Mutating a minibinder against HcpC

Target sequence: MYFEGRGVKQDDFEAMKWFSKAAEQGNAKAQFIVGGLYWFGKGVQVNKSLAKEWLGKACDNGDQQGCEFYGKLNRGEM

Starting binder sequence: SKEREEAFRELAGKLKALFEKYGLEPDHTSEEAERKFRKLSDEELERLLDRLDEIMDEAFERGVAGLFPLKVWRFIMIVYFELYFELARRRQ

Structure prediction before any mutation:
Amino acid sequence: MYFEGRGVKQDDFEAMKWFSKAAEQGNAKAQFIVGGLYWFGKGVQVNKSLAKEWLGKACDNGDQQGCEFYGKLNRGEM
Amino acid sequence: SKEREEAFRELAGKLKALFEKYGLEPDHTSEEAERKFRKLSDEELERLLDRLDEIMDEAFERGVAGLFPLKVWRFIMIVYFELYFELARRRQ
């Protein structure tokens, strides 16, 4: 790992690492957050298709904002 | 590290101050945030977005974004979505 006190990739990977792990484990709040990170390009390169997938998963796992925003995005409200 | 902890405290303080300035609380629903944003001018919306972007970009750059609680991050994303939905609505 290049972490070893160098920090070369640490800034981006640490943030995504925390959220991605919880999201992969089915945490709906984390799934919603990861969807937003990909939609707005925070800590990752924008990927709107993947953002929608994560928002849909958040919705399926009970996050109401995941459902609402997934729907709004599919209707072209942004 | 102590440097990361200080950076986190600084940015968390900036985020808290930003939310207080606009009357936002992490417990707010998306509907509450939406209602607040509908009352803001275009300039106020853009300023809020710019300040939020600055804090978030710095949090990622300094490696402290992961130190914010999930509840806070979820609310940050709600704020981002509602700001962009409101700006999009105004452009129609």

The target is the putative beta-lactamase HcpC from Haemophilus, possibly just one domain of it. The site is a largely helical surface where the target's F19, F32, I33, L37, F40 and F69 lie among polar residues such as K29, K42, Q65 and E68. The 92-residue binder meets it mainly with helix 4, flanked by helices 2 and 3.

All structures and binding effects here are computed predictions, not experimental findings. Every mutation is in the binder, and each variant is built from and compared with the best design so far.

1. Q: Binder R4, in helix 1, has no steady contact with the target. Does R4N sacrifice predicted binding strength? A: Yes, strength is sacrificed, and the starting design stays. N4 forms a hydrogen bond to target D11, so the contacts do not explain the loss.

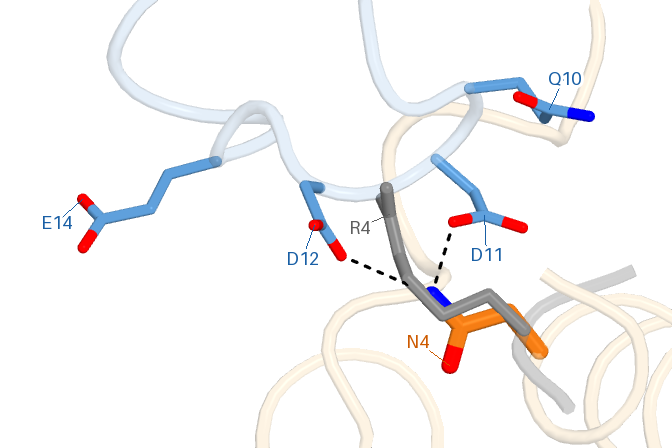
R4N near target Q10, D11, D12 and E14, with the old side chain gray, the new one orange and target residues blue. These views use one predicted model apiece and draw its polar contacts as dashes; the text follows the consensus of the predictions, so the two can differ.

2. Q: In binder helix 4, M77 lies against target F32, G36 and L37, and I78 against target F32 and Q65. Is M77F+I78S likely to strengthen binding? A: No, it is predicted to be neutral and is not kept. F77 also reaches target I33, F40 and K42, while S78 stays against F32 and hydrogen-bonds to Q65. The larger and smaller side chains may offset each other.

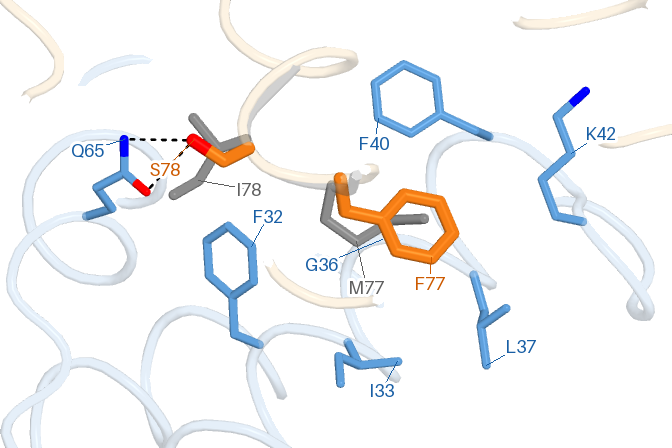
M77F+I78S with target F32, I33, G36, L37, F40, K42 and Q65.

3. Q: Binder D53, in helix 3, forms a salt bridge with target K42. Would ordering D53S give me a better binder? A: Yes, a better one is predicted, and D53S is carried forward. S53 hydrogen-bonds to K42. Binder D57 already pairs with that lysine, so a small, neutral partner may suit it better than another acid.

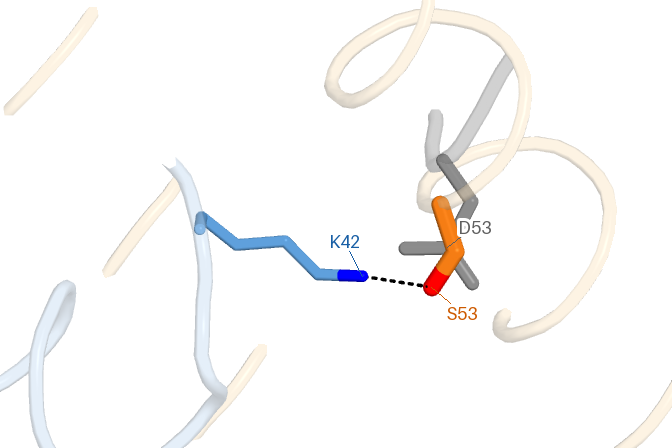
D53S beside target K42.

4. Q: Binder F60, in helix 3, rests on target L37, K42 and G43, and loop residue A65 grazes target A15. Does F60K+A65L sacrifice predicted strength? A: Yes, so the pair is dropped. K60 only brushes target V8 and D12, L65 meets D12, and binder D57 loses its salt bridge to K42. Uncovering target L37 is a plausible cost, though either mutation could be responsible.

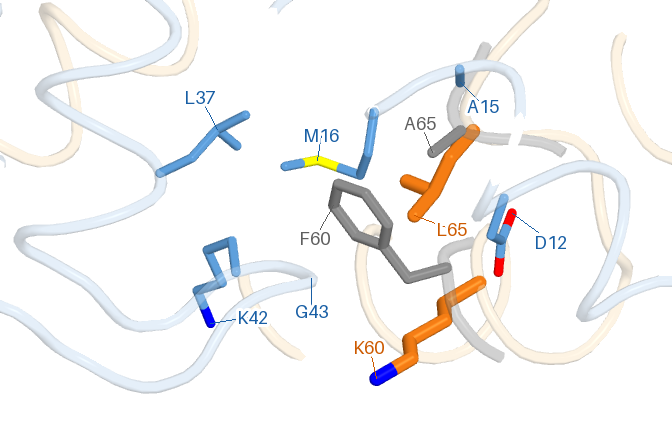
F60K+A65L with target D12, A15, L37, K42 and G43.

5. Q: Binder R4 skims target D11, while F85, in helix 4, lies against target F69, K72 and L73. Is R4K+F85L likely to strengthen binding? A: No, it probably weakens it and is set aside. K4 gains a salt bridge to D11. L85 keeps target F69 and K72 but exchanges L73 for M78. Leucine may fill this patch less well than a ring, although its effect is not isolated.

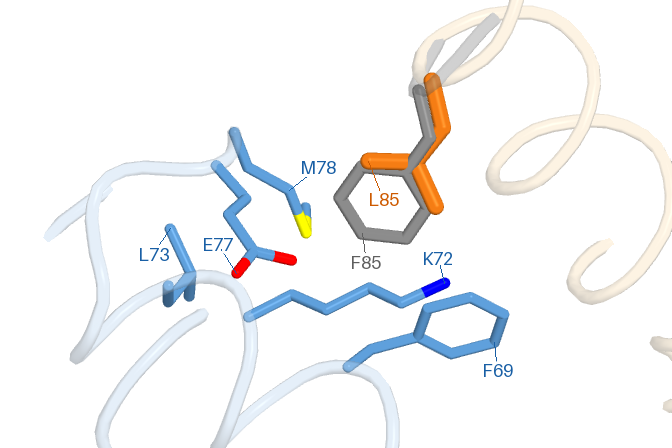
F85L with target F69, K72, L73, E77 and M78.

6. Q: Binder R4 makes only glancing contact with target D11, and E34, in helix 2, has no steady partner. Would ordering R4Y+E34D give me a better binder? A: No, an equivalent one is predicted, so neither is kept. Y4 lies along target V8, K9 and Q10 and hydrogen-bonds to the Q10 backbone, while D34 remains unengaged. These peripheral contacts seem to add little.

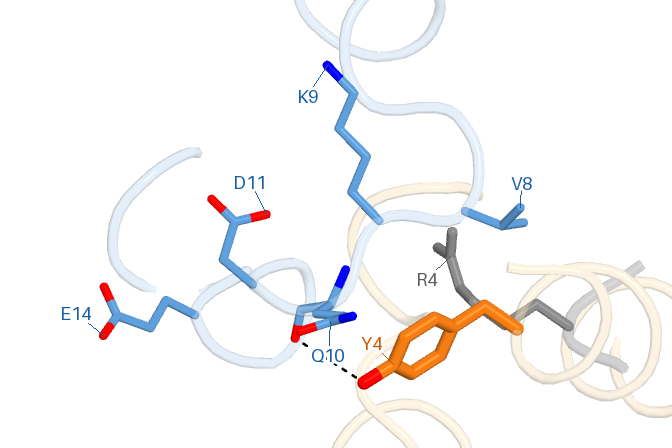
R4Y with target V8, K9, Q10 and D11.

7. Q: Binder S53 hydrogen-bonds to target K42. Does S53Y sacrifice predicted strength? A: Yes, a great deal, and serine stays. Y53 leans against K42 without the hydrogen bond. Since both aspartate and serine fare better, the position probably favors a short polar side chain over a bulky ring.

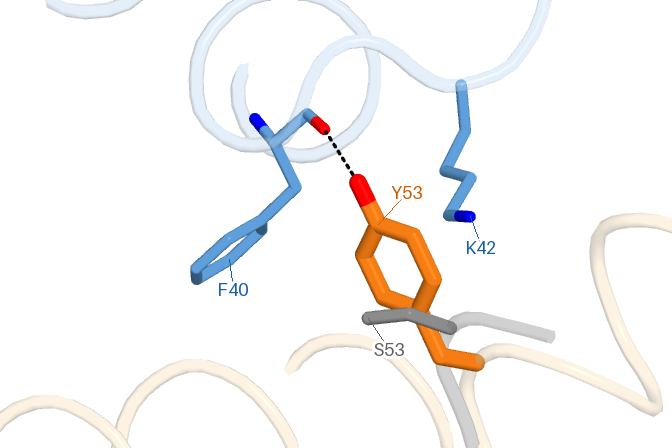
S53Y beside target F40 and K42.

8. Q: Binder Y80, in helix 4, touches target F40 and K42. Is Y80L likely to strengthen binding? A: No, it is probably neutral, and tyrosine stays. L80 keeps F40 but loses K42, and the hydrogen bond from binder S53 also goes. Nonpolar contact with F40 may be enough here, and the S53 bond appears dispensable.

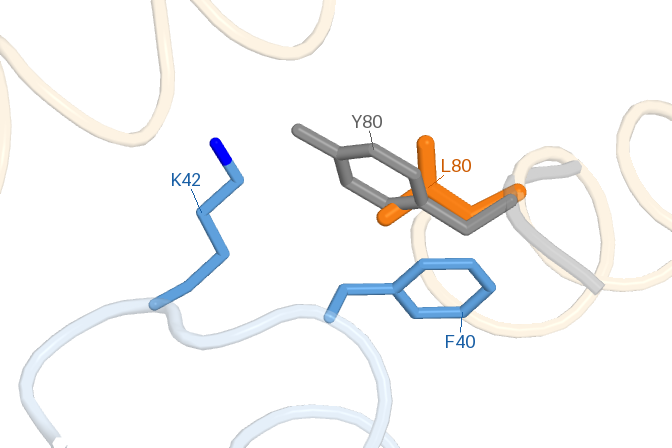
Y80L beside target F40 and K42.

9. Q: Binder A65 sits lightly on target A15, and L70, in helix 4, contacts target W18, F19, K29 and I33. Would ordering A65S+L70A give me a better binder? A: No, a worse one is predicted, and it is discarded. The binder docks differently, with S65 grazing target K72 and A70 grazing target E77 and M78. Alanine may offer too little to hold the original position, but the loop mutation could also contribute.

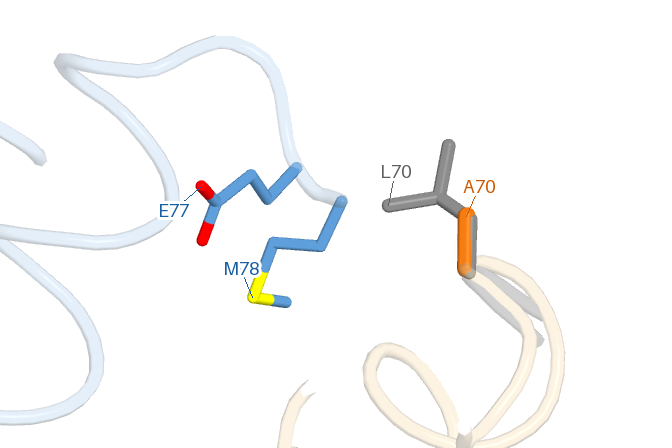
L70A with target E77 and M78, the two designs superimposed.

10. Q: Binder M77 covers target F32, G36 and L37. One turn along helix 4, F81 nestles among target F32, G36, W39, F40, L55 and F69. Does M77I+F81I sacrifice predicted strength? A: Yes, heavily, so both are rejected. I77 loses target L37, and I81 loses G36, W39 and L55. Short, branched side chains probably cannot reach as far into the hollow around G36, which has no side chain of its own.

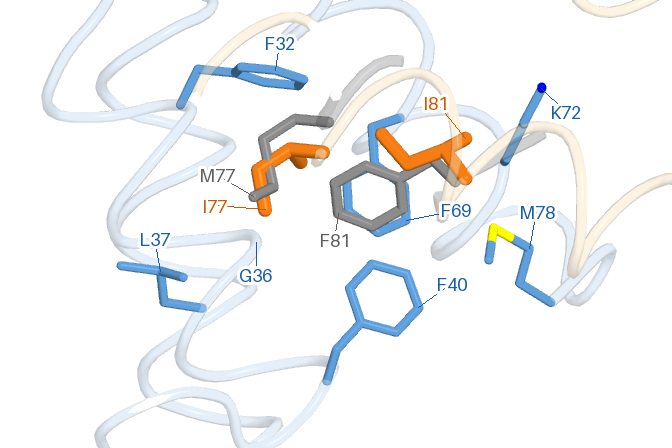
M77I+F81I with target F32, G36, L37, F40 and F69.

11. Q: Binder E31, in helix 2, has no steady contact, while F81 occupies the target's aromatic pocket. Is E31L+F81N likely to strengthen binding? A: No, it is predicted to weaken it greatly and is dropped. The variant cannot be placed reliably on the target, so its contacts are unknown. Polar asparagine in a greasy pocket is the likelier cause, though E31L is not tested alone.

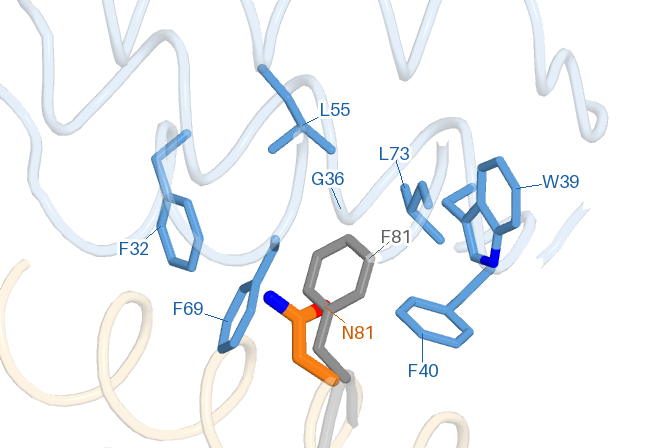
F81N laid onto the earlier pose, with target F32, G36, W39, F40, L55 and F69.

12. Q: Binder I78 sits against target F32 and Q65. Would ordering I78L give me a better binder? A: No, a far worse one is predicted, and isoleucine stays. The binder shifts, L78 meets target F40 instead, and binder S30 and S53 lose their hydrogen bonds to Q65 and K42. Leucine is the same size but branches farther from the backbone, so shape is probably the problem.

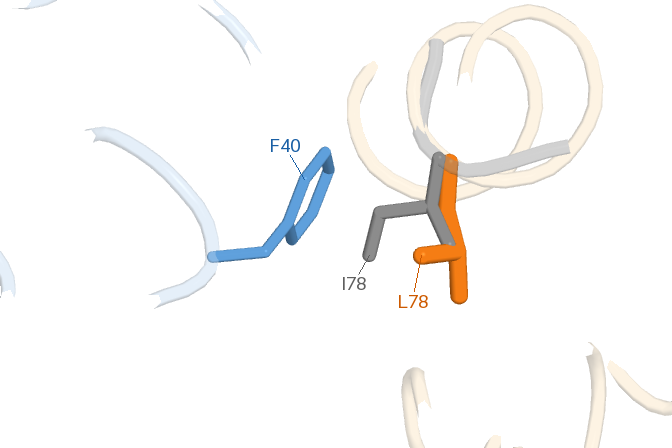
I78L with target F40, the two designs superimposed.

13. Q: Binder F60 contacts target L37, K42 and G43, and Y84, in helix 4, contacts target W39 and F40. Does F60M+Y84F sacrifice predicted strength? A: Yes, by a wide margin, and it is not kept. M60 touches target A15 and L37 but leaves K42 and G43. F84 retains its neighbors and adds target M78. That points toward the missing ring at position 60, without ruling out a role for the tyrosine hydroxyl.

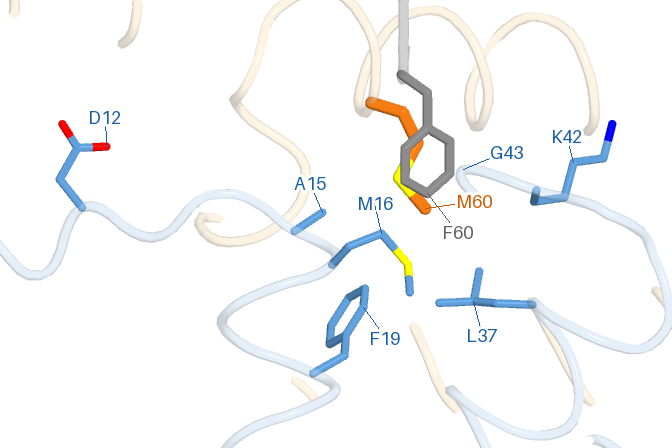
F60M with target A15, L37, K42 and G43.

14. Q: Binder L70 lies against target W18, F19, K29 and I33, while its neighbor K71 has no steady partner. Is L70E+K71D likely to strengthen binding? A: Yes, a gain is predicted, and both mutations join D53S. E70 hydrogen-bonds to target N27 and lies along K29, and D71 forms a salt bridge with K29. Matching that lysine's charge plausibly outweighs the lost nonpolar contact, though neither mutation can be credited alone.

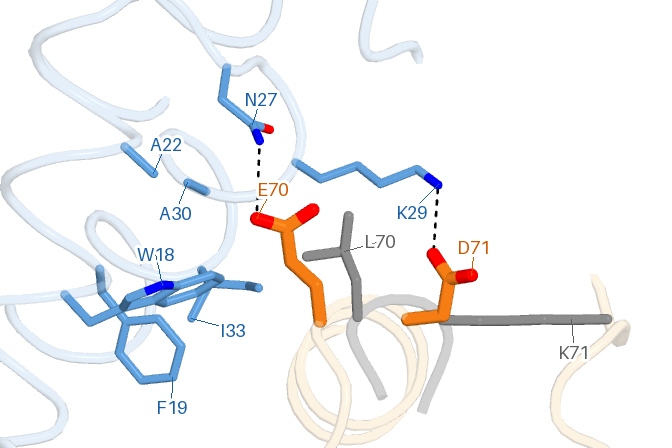
L70E+K71D with target W18, F19, N27, K29 and I33.

15. Q: Binder S30, in helix 2, hydrogen-bonds to target Q65 and E68 and touches F69. Would ordering S30W give me a better binder? A: No, a much worse one is predicted, so serine remains. W30 spreads over target Q65, E68, F69 and K72 but loses the hydrogen bonds. The wider contact apparently cannot replace a small hydroxyl group fitted between polar partners.

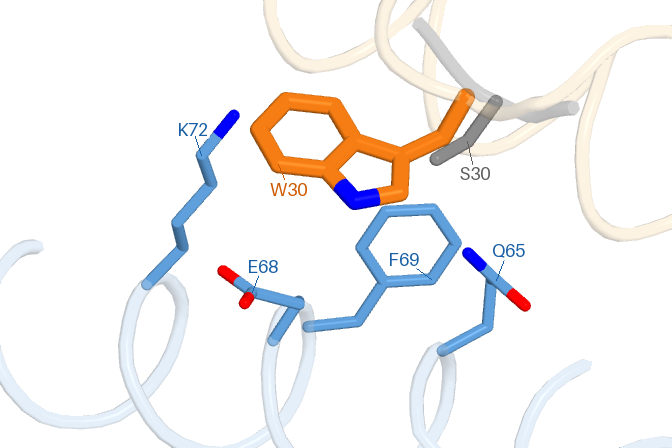
S30W with target Q65, E68, F69 and K72.

16. Q: Binder I78 now touches target F32, Q65 and F69. Does I78V sacrifice predicted strength? A: No, strength is preserved, but without a gain the mutation is not adopted. V78 keeps F32 and Q65 and lets go of F69. Together with the serine and leucine variants, this suggests that the position tolerates trimming better than bulk in a new direction.

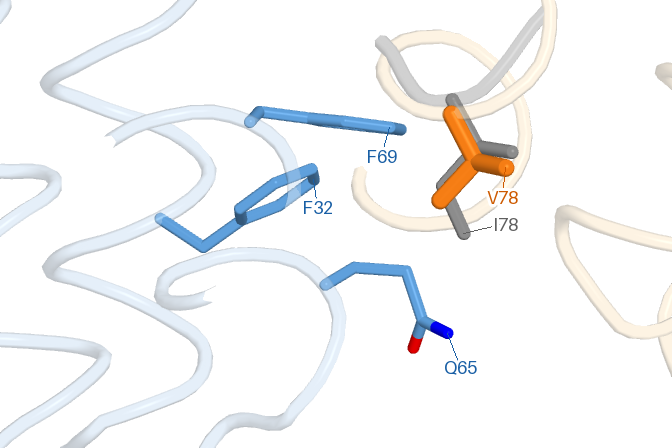
I78V with target F32, Q65 and F69.

17. Q: Binder F85 rests among target F69, K72, L73, E77 and M78. Is F85M likely to strengthen binding? A: No, it is predicted to weaken it sharply, and phenylalanine stays. M85 loses target L73 and E77. The earlier leucine also missed L73, so a broad, rigid ring seems to span this patch best.

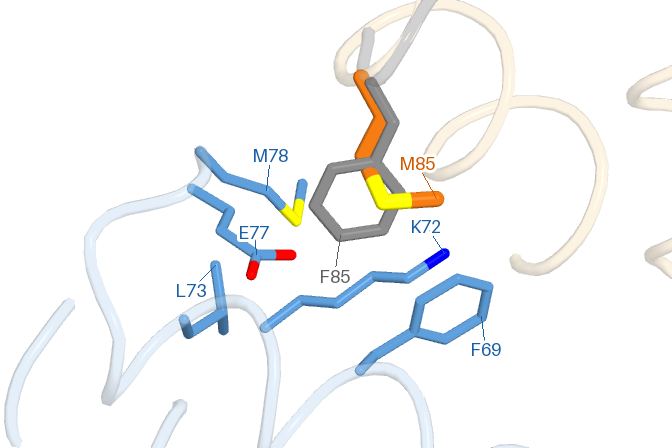
F85M with target F69, K72, L73, E77 and M78.

18. Q: Binder E25, in a loop, has no steady contact, and F60 covers target L37, K42 and G43. Would ordering E25Y+F60D give me a better binder? A: No, a far worse one is predicted, and it is discarded. The binder takes a different pose, with Y25 unengaged and D60 near the like charge of target E68. Removing the ring may unseat helix 3, although every replacement of F60 comes with a second mutation.

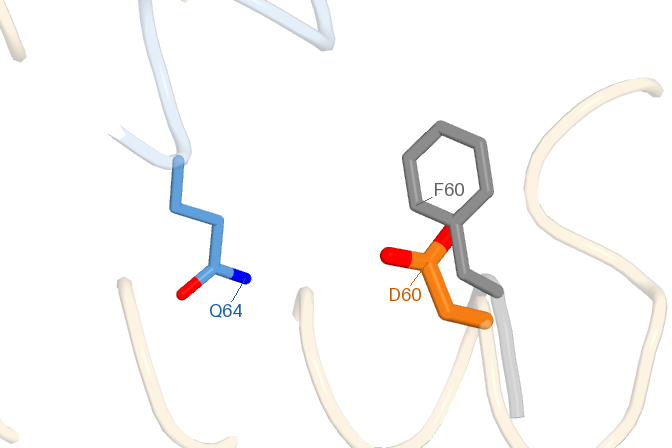
F60D with target Q64, the two designs superimposed.

19. Q: Binder L15, in helix 1, touches target F3, and W73, in helix 4, touches target F19 and I33. Does L15V+W73Y sacrifice predicted strength? A: Yes, a large amount, so neither is kept. V15 meets target Y2 instead. Y73 keeps its neighbors and adds target L37, while binder S53 and M56 lose contact with K42. The smaller side chains may unsettle the binder's helices, but the contacts do not clearly explain so large a loss.

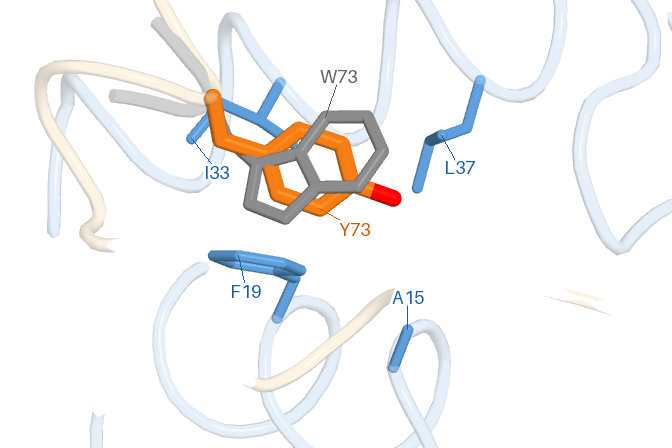
W73Y with target A15, F19, I33 and L37.

The best design overall is D53S+L70E+K71D. It has a confidently modelled interface and is predicted to bind better than the starting design.

Final binder sequence: SKEREEAFRELAGKLKALFEKYGLEPDHTSEEAERKFRKLSDEELERLLDRLSEIMDEAFERGVAGLFPEDVWRFIMIVYFELYFELARRRQ

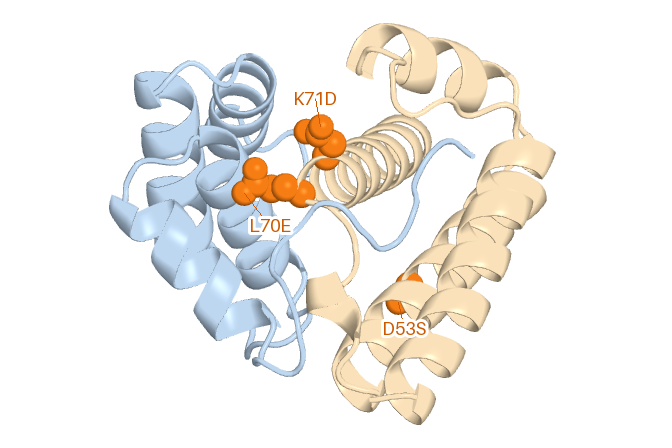
The final complex, with the target pale blue, the binder pale orange and the side chains that differ from the start as orange spheres.

What does this target want from a binder? The predictions favor a nonpolar face on binder helix 4, with W73 over target F19 and I33, M77 over G36 and L37, F81 in the aromatic pocket, and F85 across F69 and L73. Binder F60 adds a ring beside target L37 and K42. Among these positions, only the preference at 85 rests on a single mutation. The others are inferred from pairs. Binder position 78 accepts isoleucine or valine, and position 80 accepts tyrosine or leucine.

Around that core, the predictions favor small polar side chains at binder positions 30 and 53, facing target Q65 and E68 on one side and K42 on the other, and acids at 70 and 71 together, facing target N27 and K29. They argue against large rings at 30 and 53, leucine at 78, and smaller or charged replacements for the phenylalanines at 60, 81 and 85. Extra contacts from binder position 4 bring no predicted gain in any variant tried.